A minibinder for an archaeal thioredoxin

The starting design is a 93-residue helical minibinder, and its target is an archaeal thioredoxin. All structures and binding effects described here are computed predictions, not measurements.

Target: MNVVKIFVQDTCPNCPPSKELGKELAKKGLNVEVHNIRTPDGLAESLMHDILSTPSTVVFKNGVKVKSYLGITPKIDELLEALT

Starting design: QRERERREARRFARLFAREALQSPADRRKVMRAARRRIRERYGGRLSEREFNRAVRELLRRLFRLVFAALEEDSDPGFSEEEFEEFRREIRAQ

Folding the sequences together gives this model.
């Protein structure tokens, strides 16, 4: 199962582009999870994947992590290529 | 007596989340302690998927207590002893 996990938080000036990336990916039919690390569940998820900064994006292809973009918002074309 | 214990557990949870999650090193200590606790509780009988699910659920319960520490209607899912054991494990690292 392919999943894109996006990690954000409320006081994060660089997070809006990643939130927009999530919306665009969802429009393309991808399974996108947006995790706010200032919530209990989002914080737990961030620890499970060793996320230390926001925004961050982690891409899973068939249950396997294939790419991470830490502290930045990737370009959508780069992310989609990781899924091919 | 029991109410005092609940207040102390909530206070510990707040301090733990504030201080233990401020740095990358502390976050890794939390993960190591959580994994160790699940491994000890289940004796290595879990598949990798089951193990990761148990670790995630332990963290969710811990952080739900932390975020709800000021609200008296919270369901703490942890005893004070479980918190103290977990805290000791993190500090020992």
């Amino acid at each position: 199962m392919n999943v894109v996990k996006i990690f954000v938080q409320d006081t994060c000036p660089n997070c809006p582009p990643s939130k927009e990336l999530g919306k665009e990916l969802a429009k393309k039919g991808l399974n996108v999870e947006v995790h706010n690390i200032r919530t209990p569940d989002g914080l737990a998820e961030s620890l499970m994947h060793d996320i230390l900064s926001t925004p961050s994006t982690v891409v899973f292809k068939n249950g396997v992590k294939v790419k991470s973009y830490l502290g930045i918002t990737p370009k959508i074309d780069e992310l989609l290529e990781a899924l091919t | 007596q029991r109410e005092r214990e609940r207040r102390e557990a909530r206070r510990f949870a707040r301090l733990f989340a504030r201080e233990a999650l401020q740095s990358p090193a502390d976050r890794r200590k939390v993960m190591r302690a959580a994994r160790r606790r699940i491994r000890e509780r289940y004796g290595g009988r879990l598949s990798e998927r089951e193990f990761n699910r148990a670790v995630r659920e332990l963290l969710r319960r811990l952080f739900r207590l932390v975020f709800a520490a000021l609200e008296e209607d919270s369901d703490p899912g942890f005893s004070e002893e479980e918190f103290e054991e977990f805290r000791r494990e993190i500090r020992a690292q």

The binder sits against the target's helix from Pro40 to Met48 and its flanking loops. Binder helix 1 places Leu21 against target Leu43 and Leu47, while helix 2 brings Pro24, Arg27, Val30 and Met31 to the stretch from Leu47 to Leu52. Helix 3, from Val55 to Phe67, runs along the target helix with a mix of hydrophobic contacts and salt bridges. Each trial makes substitutions in the binder's best version so far, called the parent, and is compared with it.

1. Ala17 to Leu, in helix 1, makes the modelled interaction stronger. Alanine has no lasting target contact, whereas leucine just reaches target Leu43. Binder Arg27 also gains a hydrogen bond to target Ser46. A little extra hydrophobic coverage may help, though so light a touch is an uncertain explanation. Leu17 is carried forward.

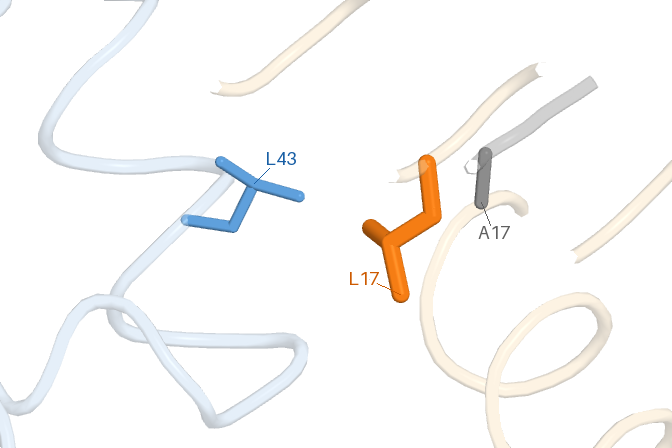
Ala17 to Leu beside target Leu43, with the old side chain gray, the new one orange and target residues blue. Here and below, any dashes link polar atoms that lie close in one sampled model; the description keeps to bonds found in a majority of the models.

2. Arg27 to Pro, in helix 2, weakens the modelled interaction. Arginine hydrogen-bonds to target Ser46 and the Ile51 backbone and lies against Leu47 and Leu52; proline keeps only Leu52. Binder Leu21 and Leu59 also lose contact with target Leu43 and Leu47, respectively. Proline is short and lacks a backbone NH, so it may both uncover Leu47 and disturb the helix.

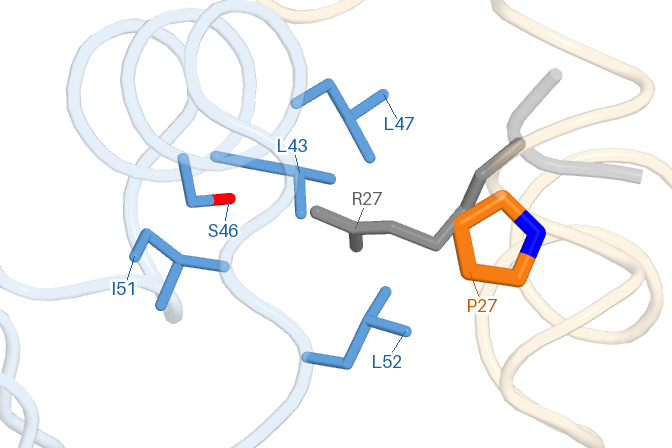
Arg27 to Pro, with target Leu43, Ser46, Leu47, Ile51 and Leu52.

3. With Phe63 to Trp, in helix 3, the modelled interaction gets much weaker. Phenylalanine nestles among target Pro40, Leu43, Ala44 and Leu47, but the variant cannot be placed reliably on the target. The larger indole ring probably overfills this hydrophobic site.

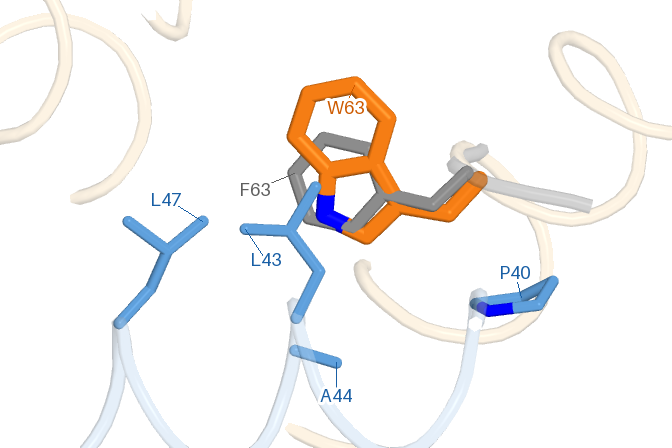
Phe63 to Trp, with target Pro40, Leu43, Ala44 and Leu47.

4. Arg56 to Tyr and Phe67 to Lys, both in helix 3, together leave the modelled interaction far weaker. In the parent, Arg56 forms a salt bridge with target Glu45 and touches Met48, while Phe67 covers Arg38, Thr39, Pro40 and Leu43. The variant has no dependable binding geometry, and the two effects cannot be separated.

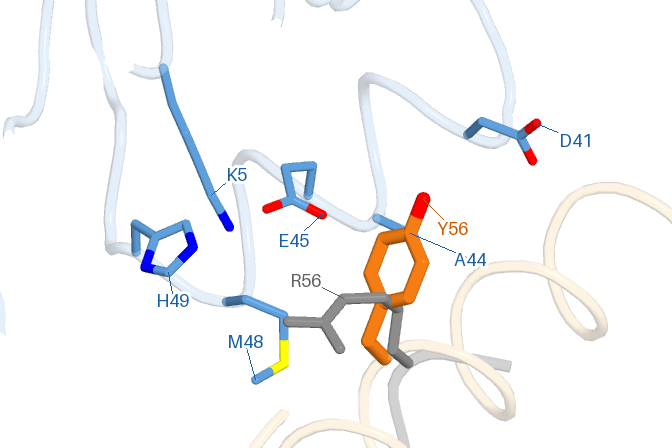
Arg56 to Tyr, with target Lys5, Asp41, Ala44, Glu45, Met48 and His49.

5. Arg2 to Ser leaves the modelled interaction essentially unchanged. Neither side chain at this end of helix 1 keeps contact with the target, which likely explains the indifference. The parent retains Arg2.

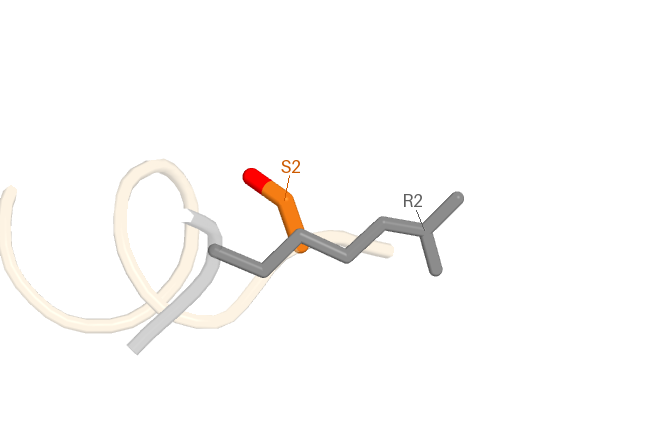
Arg2 to Ser, with the old binder overlaid on the new pose and no target residue near enough to draw.

6. Arg56 to Leu and Leu70 to Ala, both in helix 3, strengthen the modelled interaction. Leu56 gives up the salt bridge to target Glu45 but rests against Ala44, Glu45 and Met48, and it removes a positive charge near target Lys5. Position 70 has no stable target contact before or after, and binder Leu59 loses touch with target Leu47. Better packing and less repulsion at 56 are plausible causes, but neither substitution is tested alone. Both enter the parent.

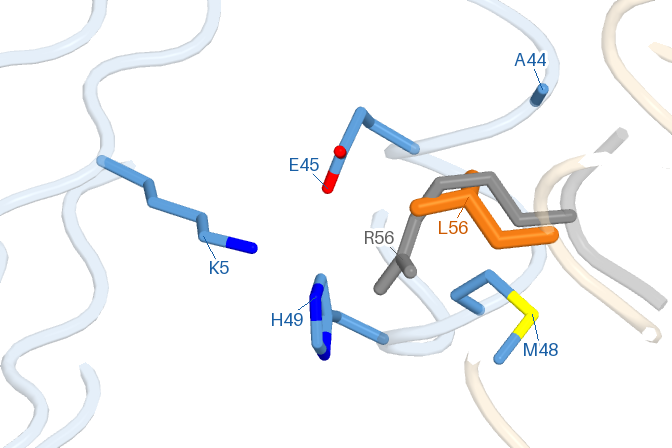
Arg56 to Leu, with target Lys5, Ala44, Glu45, Met48 and His49.

7. Val55 to Phe, in helix 3, sharply weakens the modelled interaction. Both side chains contact target Met48, and binder Asn52 now leans on it too, but binder Arg27 loses its hydrogen bonds to target Ser46 and Ile51. The bulky ring may shift how the helices sit, with the lost bonds a symptom of that shift.

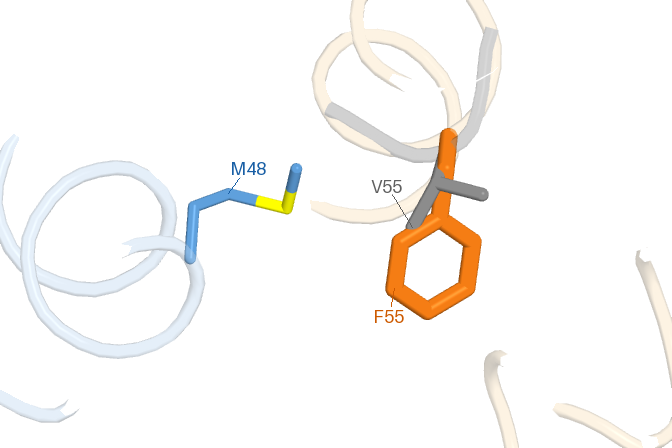
Val55 to Phe, with target Met48.

8. After Asn52 to Phe, in helix 3, the modelled interaction is much weaker. Asparagine only grazes target Met48, and the variant's placement is too uncertain to read contacts from. A rigid ring may not fit at this edge of the interface.

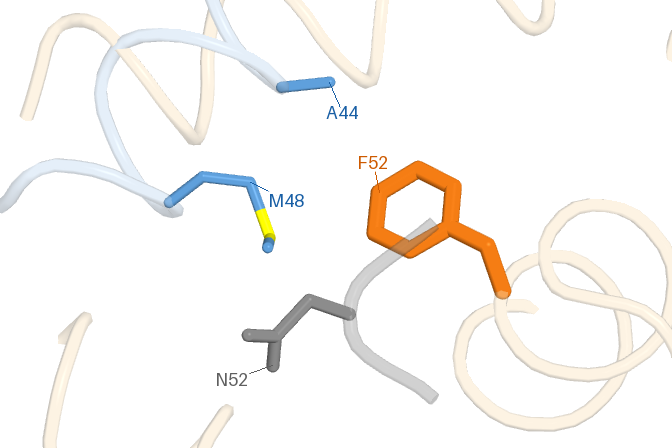
Asn52 to Phe, with target Ala44 and Met48 and the variant overlaid on the earlier design's pose.

9. Leu21 to Ile, in helix 1, makes little difference to the modelled interaction. Leucine touches target Arg38 and Leu43, while its isomer keeps only Leu43. The Arg38 contact seems to add little in this form, and Leu21 stays.

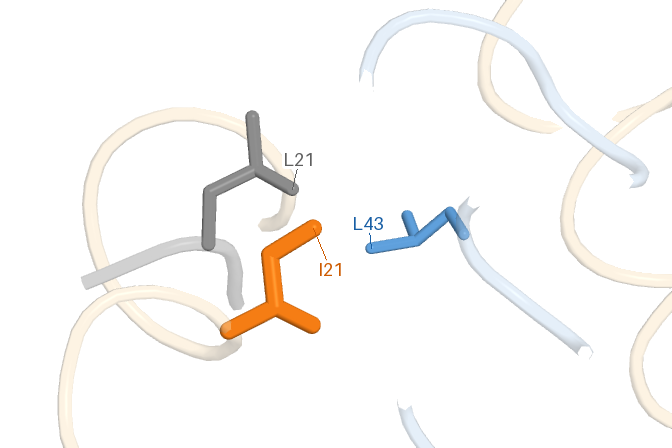
Leu21 to Ile, with target Leu43 and the old binder overlaid on the new pose.

10. Phe67 to Leu gives a weaker modelled interaction. The ring spans target Arg38, Thr39, Pro40 and Leu43, whereas leucine reaches only Pro40. Elsewhere, binder Arg18 approaches the like-charged target Arg38, while binder Asn52 and Leu59 settle against target Met48 and Leu47. Those new hydrophobic contacts apparently do not replace the ring's broad face.

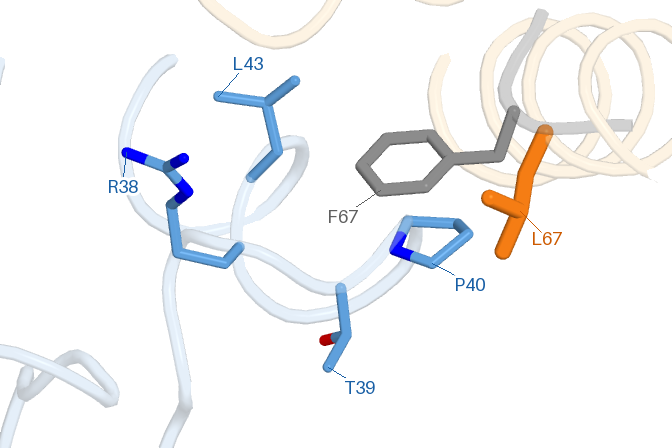
Phe67 to Leu, with target Arg38, Thr39, Pro40 and Leu43.

11. Phe67 to Ile also weakens the modelled interaction. Again, only the contact with target Pro40 survives. Two aliphatic side chains now give the same result, suggesting that this position needs size and a flat shape as well as hydrophobicity.

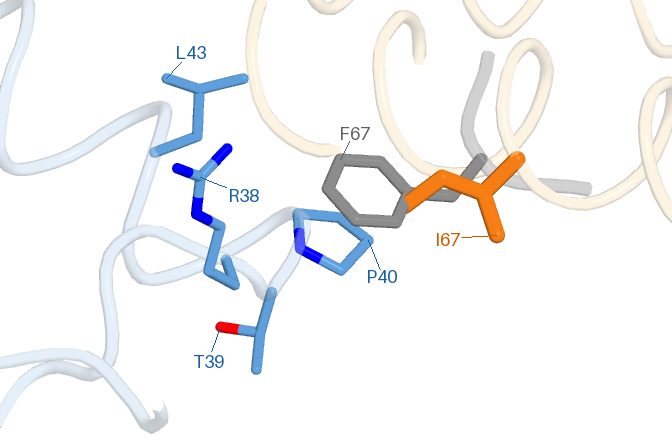
Phe67 to Ile, with target Arg38, Thr39, Pro40 and Leu43.

12. With Met31 to Leu, in helix 2, the modelled interaction holds about steady. Methionine lies against target Leu47 and Met48, which the shorter leucine merely brushes. Close packing here appears dispensable, but the parent keeps Met31.

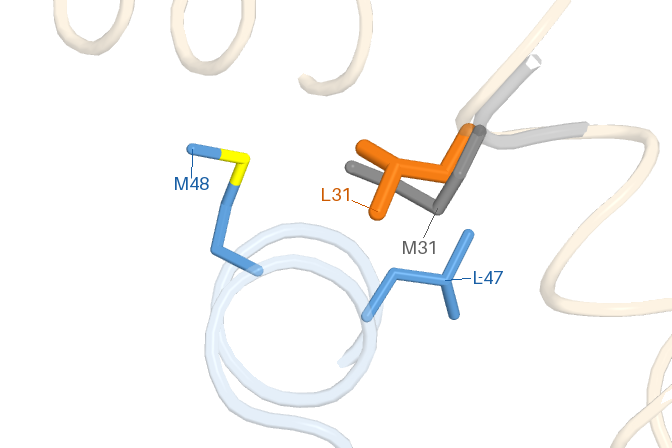
Met31 to Leu, with target Leu47 and Met48.

13. Leu17 to Ile and Phe67 to His together make the modelled interaction weaker. Ile17 skims target Leu43 as leucine does. The smaller, more polar His67 keeps only target Pro40, and binder Leu59 regains target Leu47. The shrunken footprint at 67 resembles trials 10 and 11, though a contribution from Ile17 cannot be excluded.

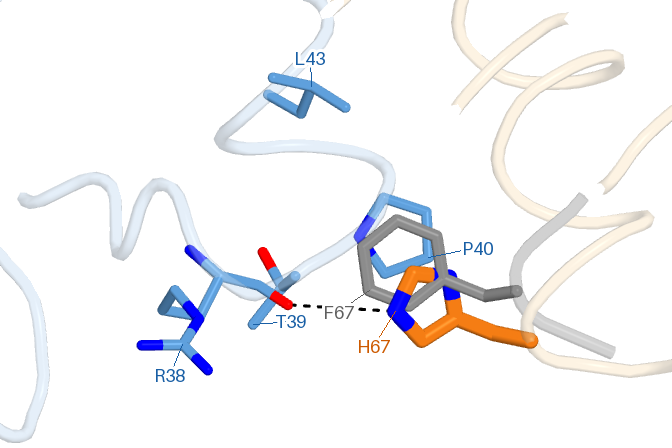
Phe67 to His, with target Arg38, Thr39, Pro40 and Leu43.

14. Asn52 to Gln leaves the modelled interaction about the same. The longer amide turns a glancing touch on target Met48 into fuller contact, without evident benefit. A flexible polar side chain seems to fit where phenylalanine does not. Asn52 remains.

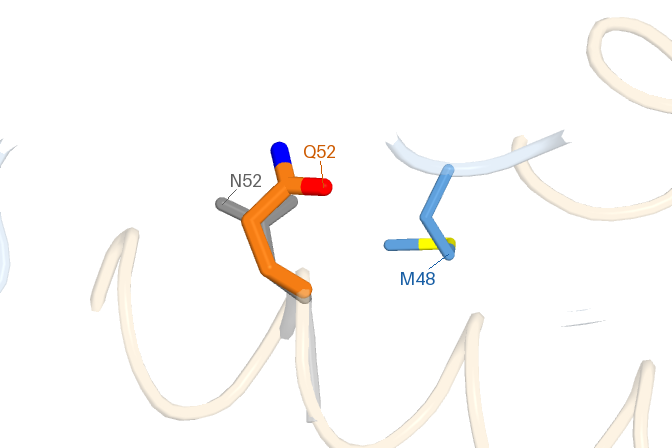
Asn52 to Gln, with target Met48.

15. Arg27 to His has little effect on the modelled interaction. Histidine loses the hydrogen bonds to target Ser46 and Ile51 but still lies against Leu47 and Leu52. Taken with the proline result, this suggests that covering the leucines from an intact helix matters more than those bonds. Arg27 is retained.

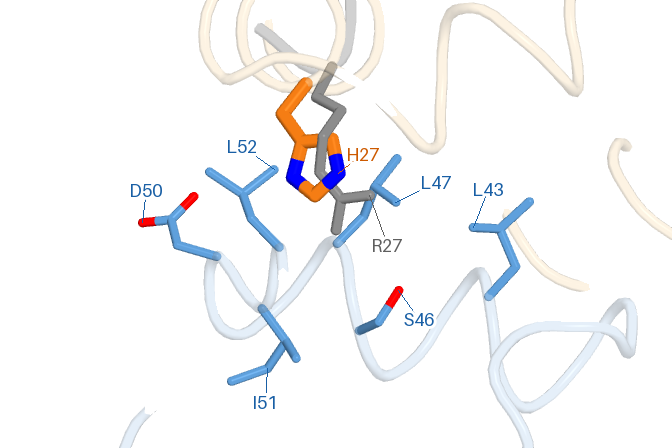
Arg27 to His, with target Leu43, Ser46, Leu47, Asp50, Ile51 and Leu52.

16. With Leu21 to Tyr, the modelled interaction gets stronger. Tyrosine keeps leucine's contacts with target Arg38 and Leu43, extends to Ile37 and hydrogen-bonds to its backbone. Loops often leave backbone groups free, so a long ring with a polar tip plausibly suits this site. Tyr21 joins the parent.

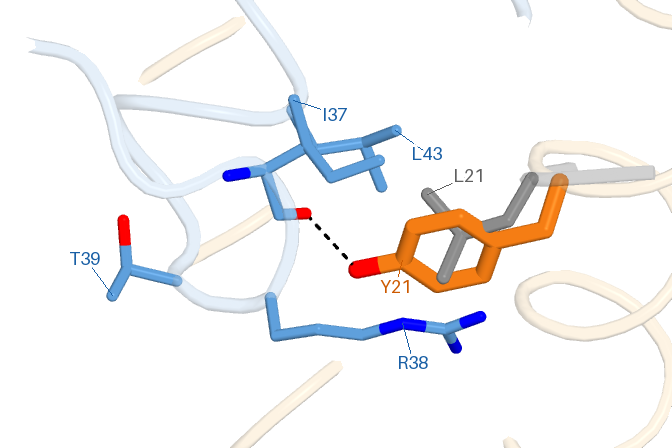
Leu21 to Tyr, with target Ile37, Arg38, Thr39 and Leu43.

17. Arg64 to Leu, in helix 3, greatly weakens the modelled interaction. Arginine lies along target Pro40 and forms a salt bridge with Asp41. Leucine makes no sustained target contact, and the binder adopts a different pose. The charge pair probably helps set the binder's orientation.

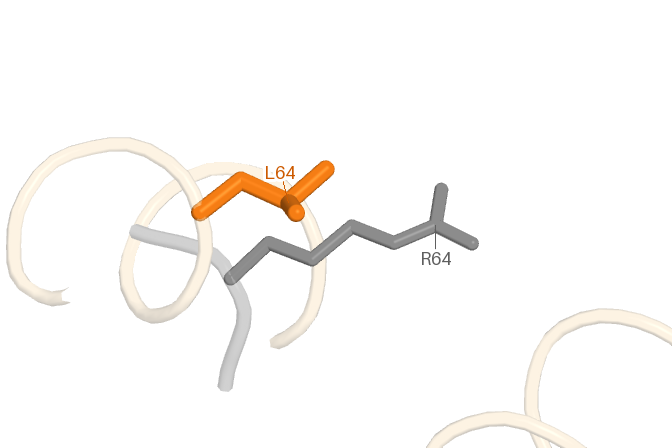
Arg64 to Leu, with the old binder overlaid on the new pose and no target residue near enough to draw.

The best design is the one from trial 16, carrying Ala17 to Leu, Leu21 to Tyr, Arg56 to Leu and Leu70 to Ala. Its modelled interaction is far stronger than the starting design's, and its interface is predicted with confidence.

Final design: QRERERREARRFARLFLREAYQSPADRRKVMRAARRRIRERYGGRLSEREFNRAVLELLRRLFRLVFAAAEEDSDPGFSEEEFEEFRREIRAQ

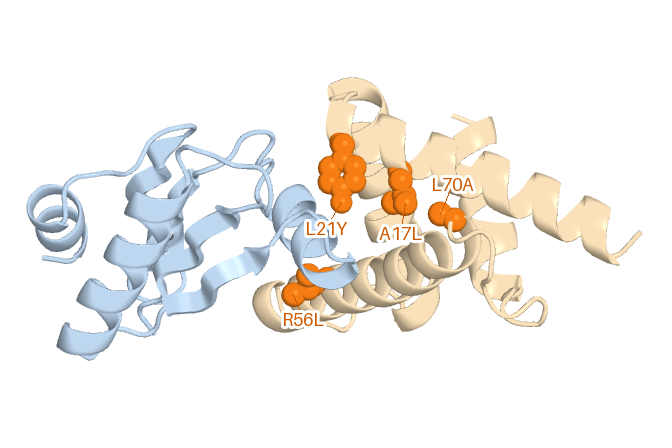
The final complex, with the target pale blue, the binder pale orange and side chains that differ from the start as orange spheres.

Against this thioredoxin, the predictions favor closely fitted hydrophobic side chains along the target helix, anchored by charge at Asp41. On the binder, that means phenylalanine at 63 among target Pro40, Leu43, Ala44 and Leu47, and phenylalanine at 67 over Arg38 to Pro40. Arg64 pairs with target Asp41, as does the untested Arg60. Tyrosine at 21 reaches the target's Ile37 backbone, leucine is preferred to alanine at 17, and arginine or histidine at 27 covers target Leu47 and Leu52. Near target Met48, compact Val55 is favored, as is Leu56, although it is only tested together with Ala70.

The predictions disfavor larger rings at binder positions 52, 55 and 63, smaller side chains at 67, proline at 27, and trading the charge at 64 for leucine.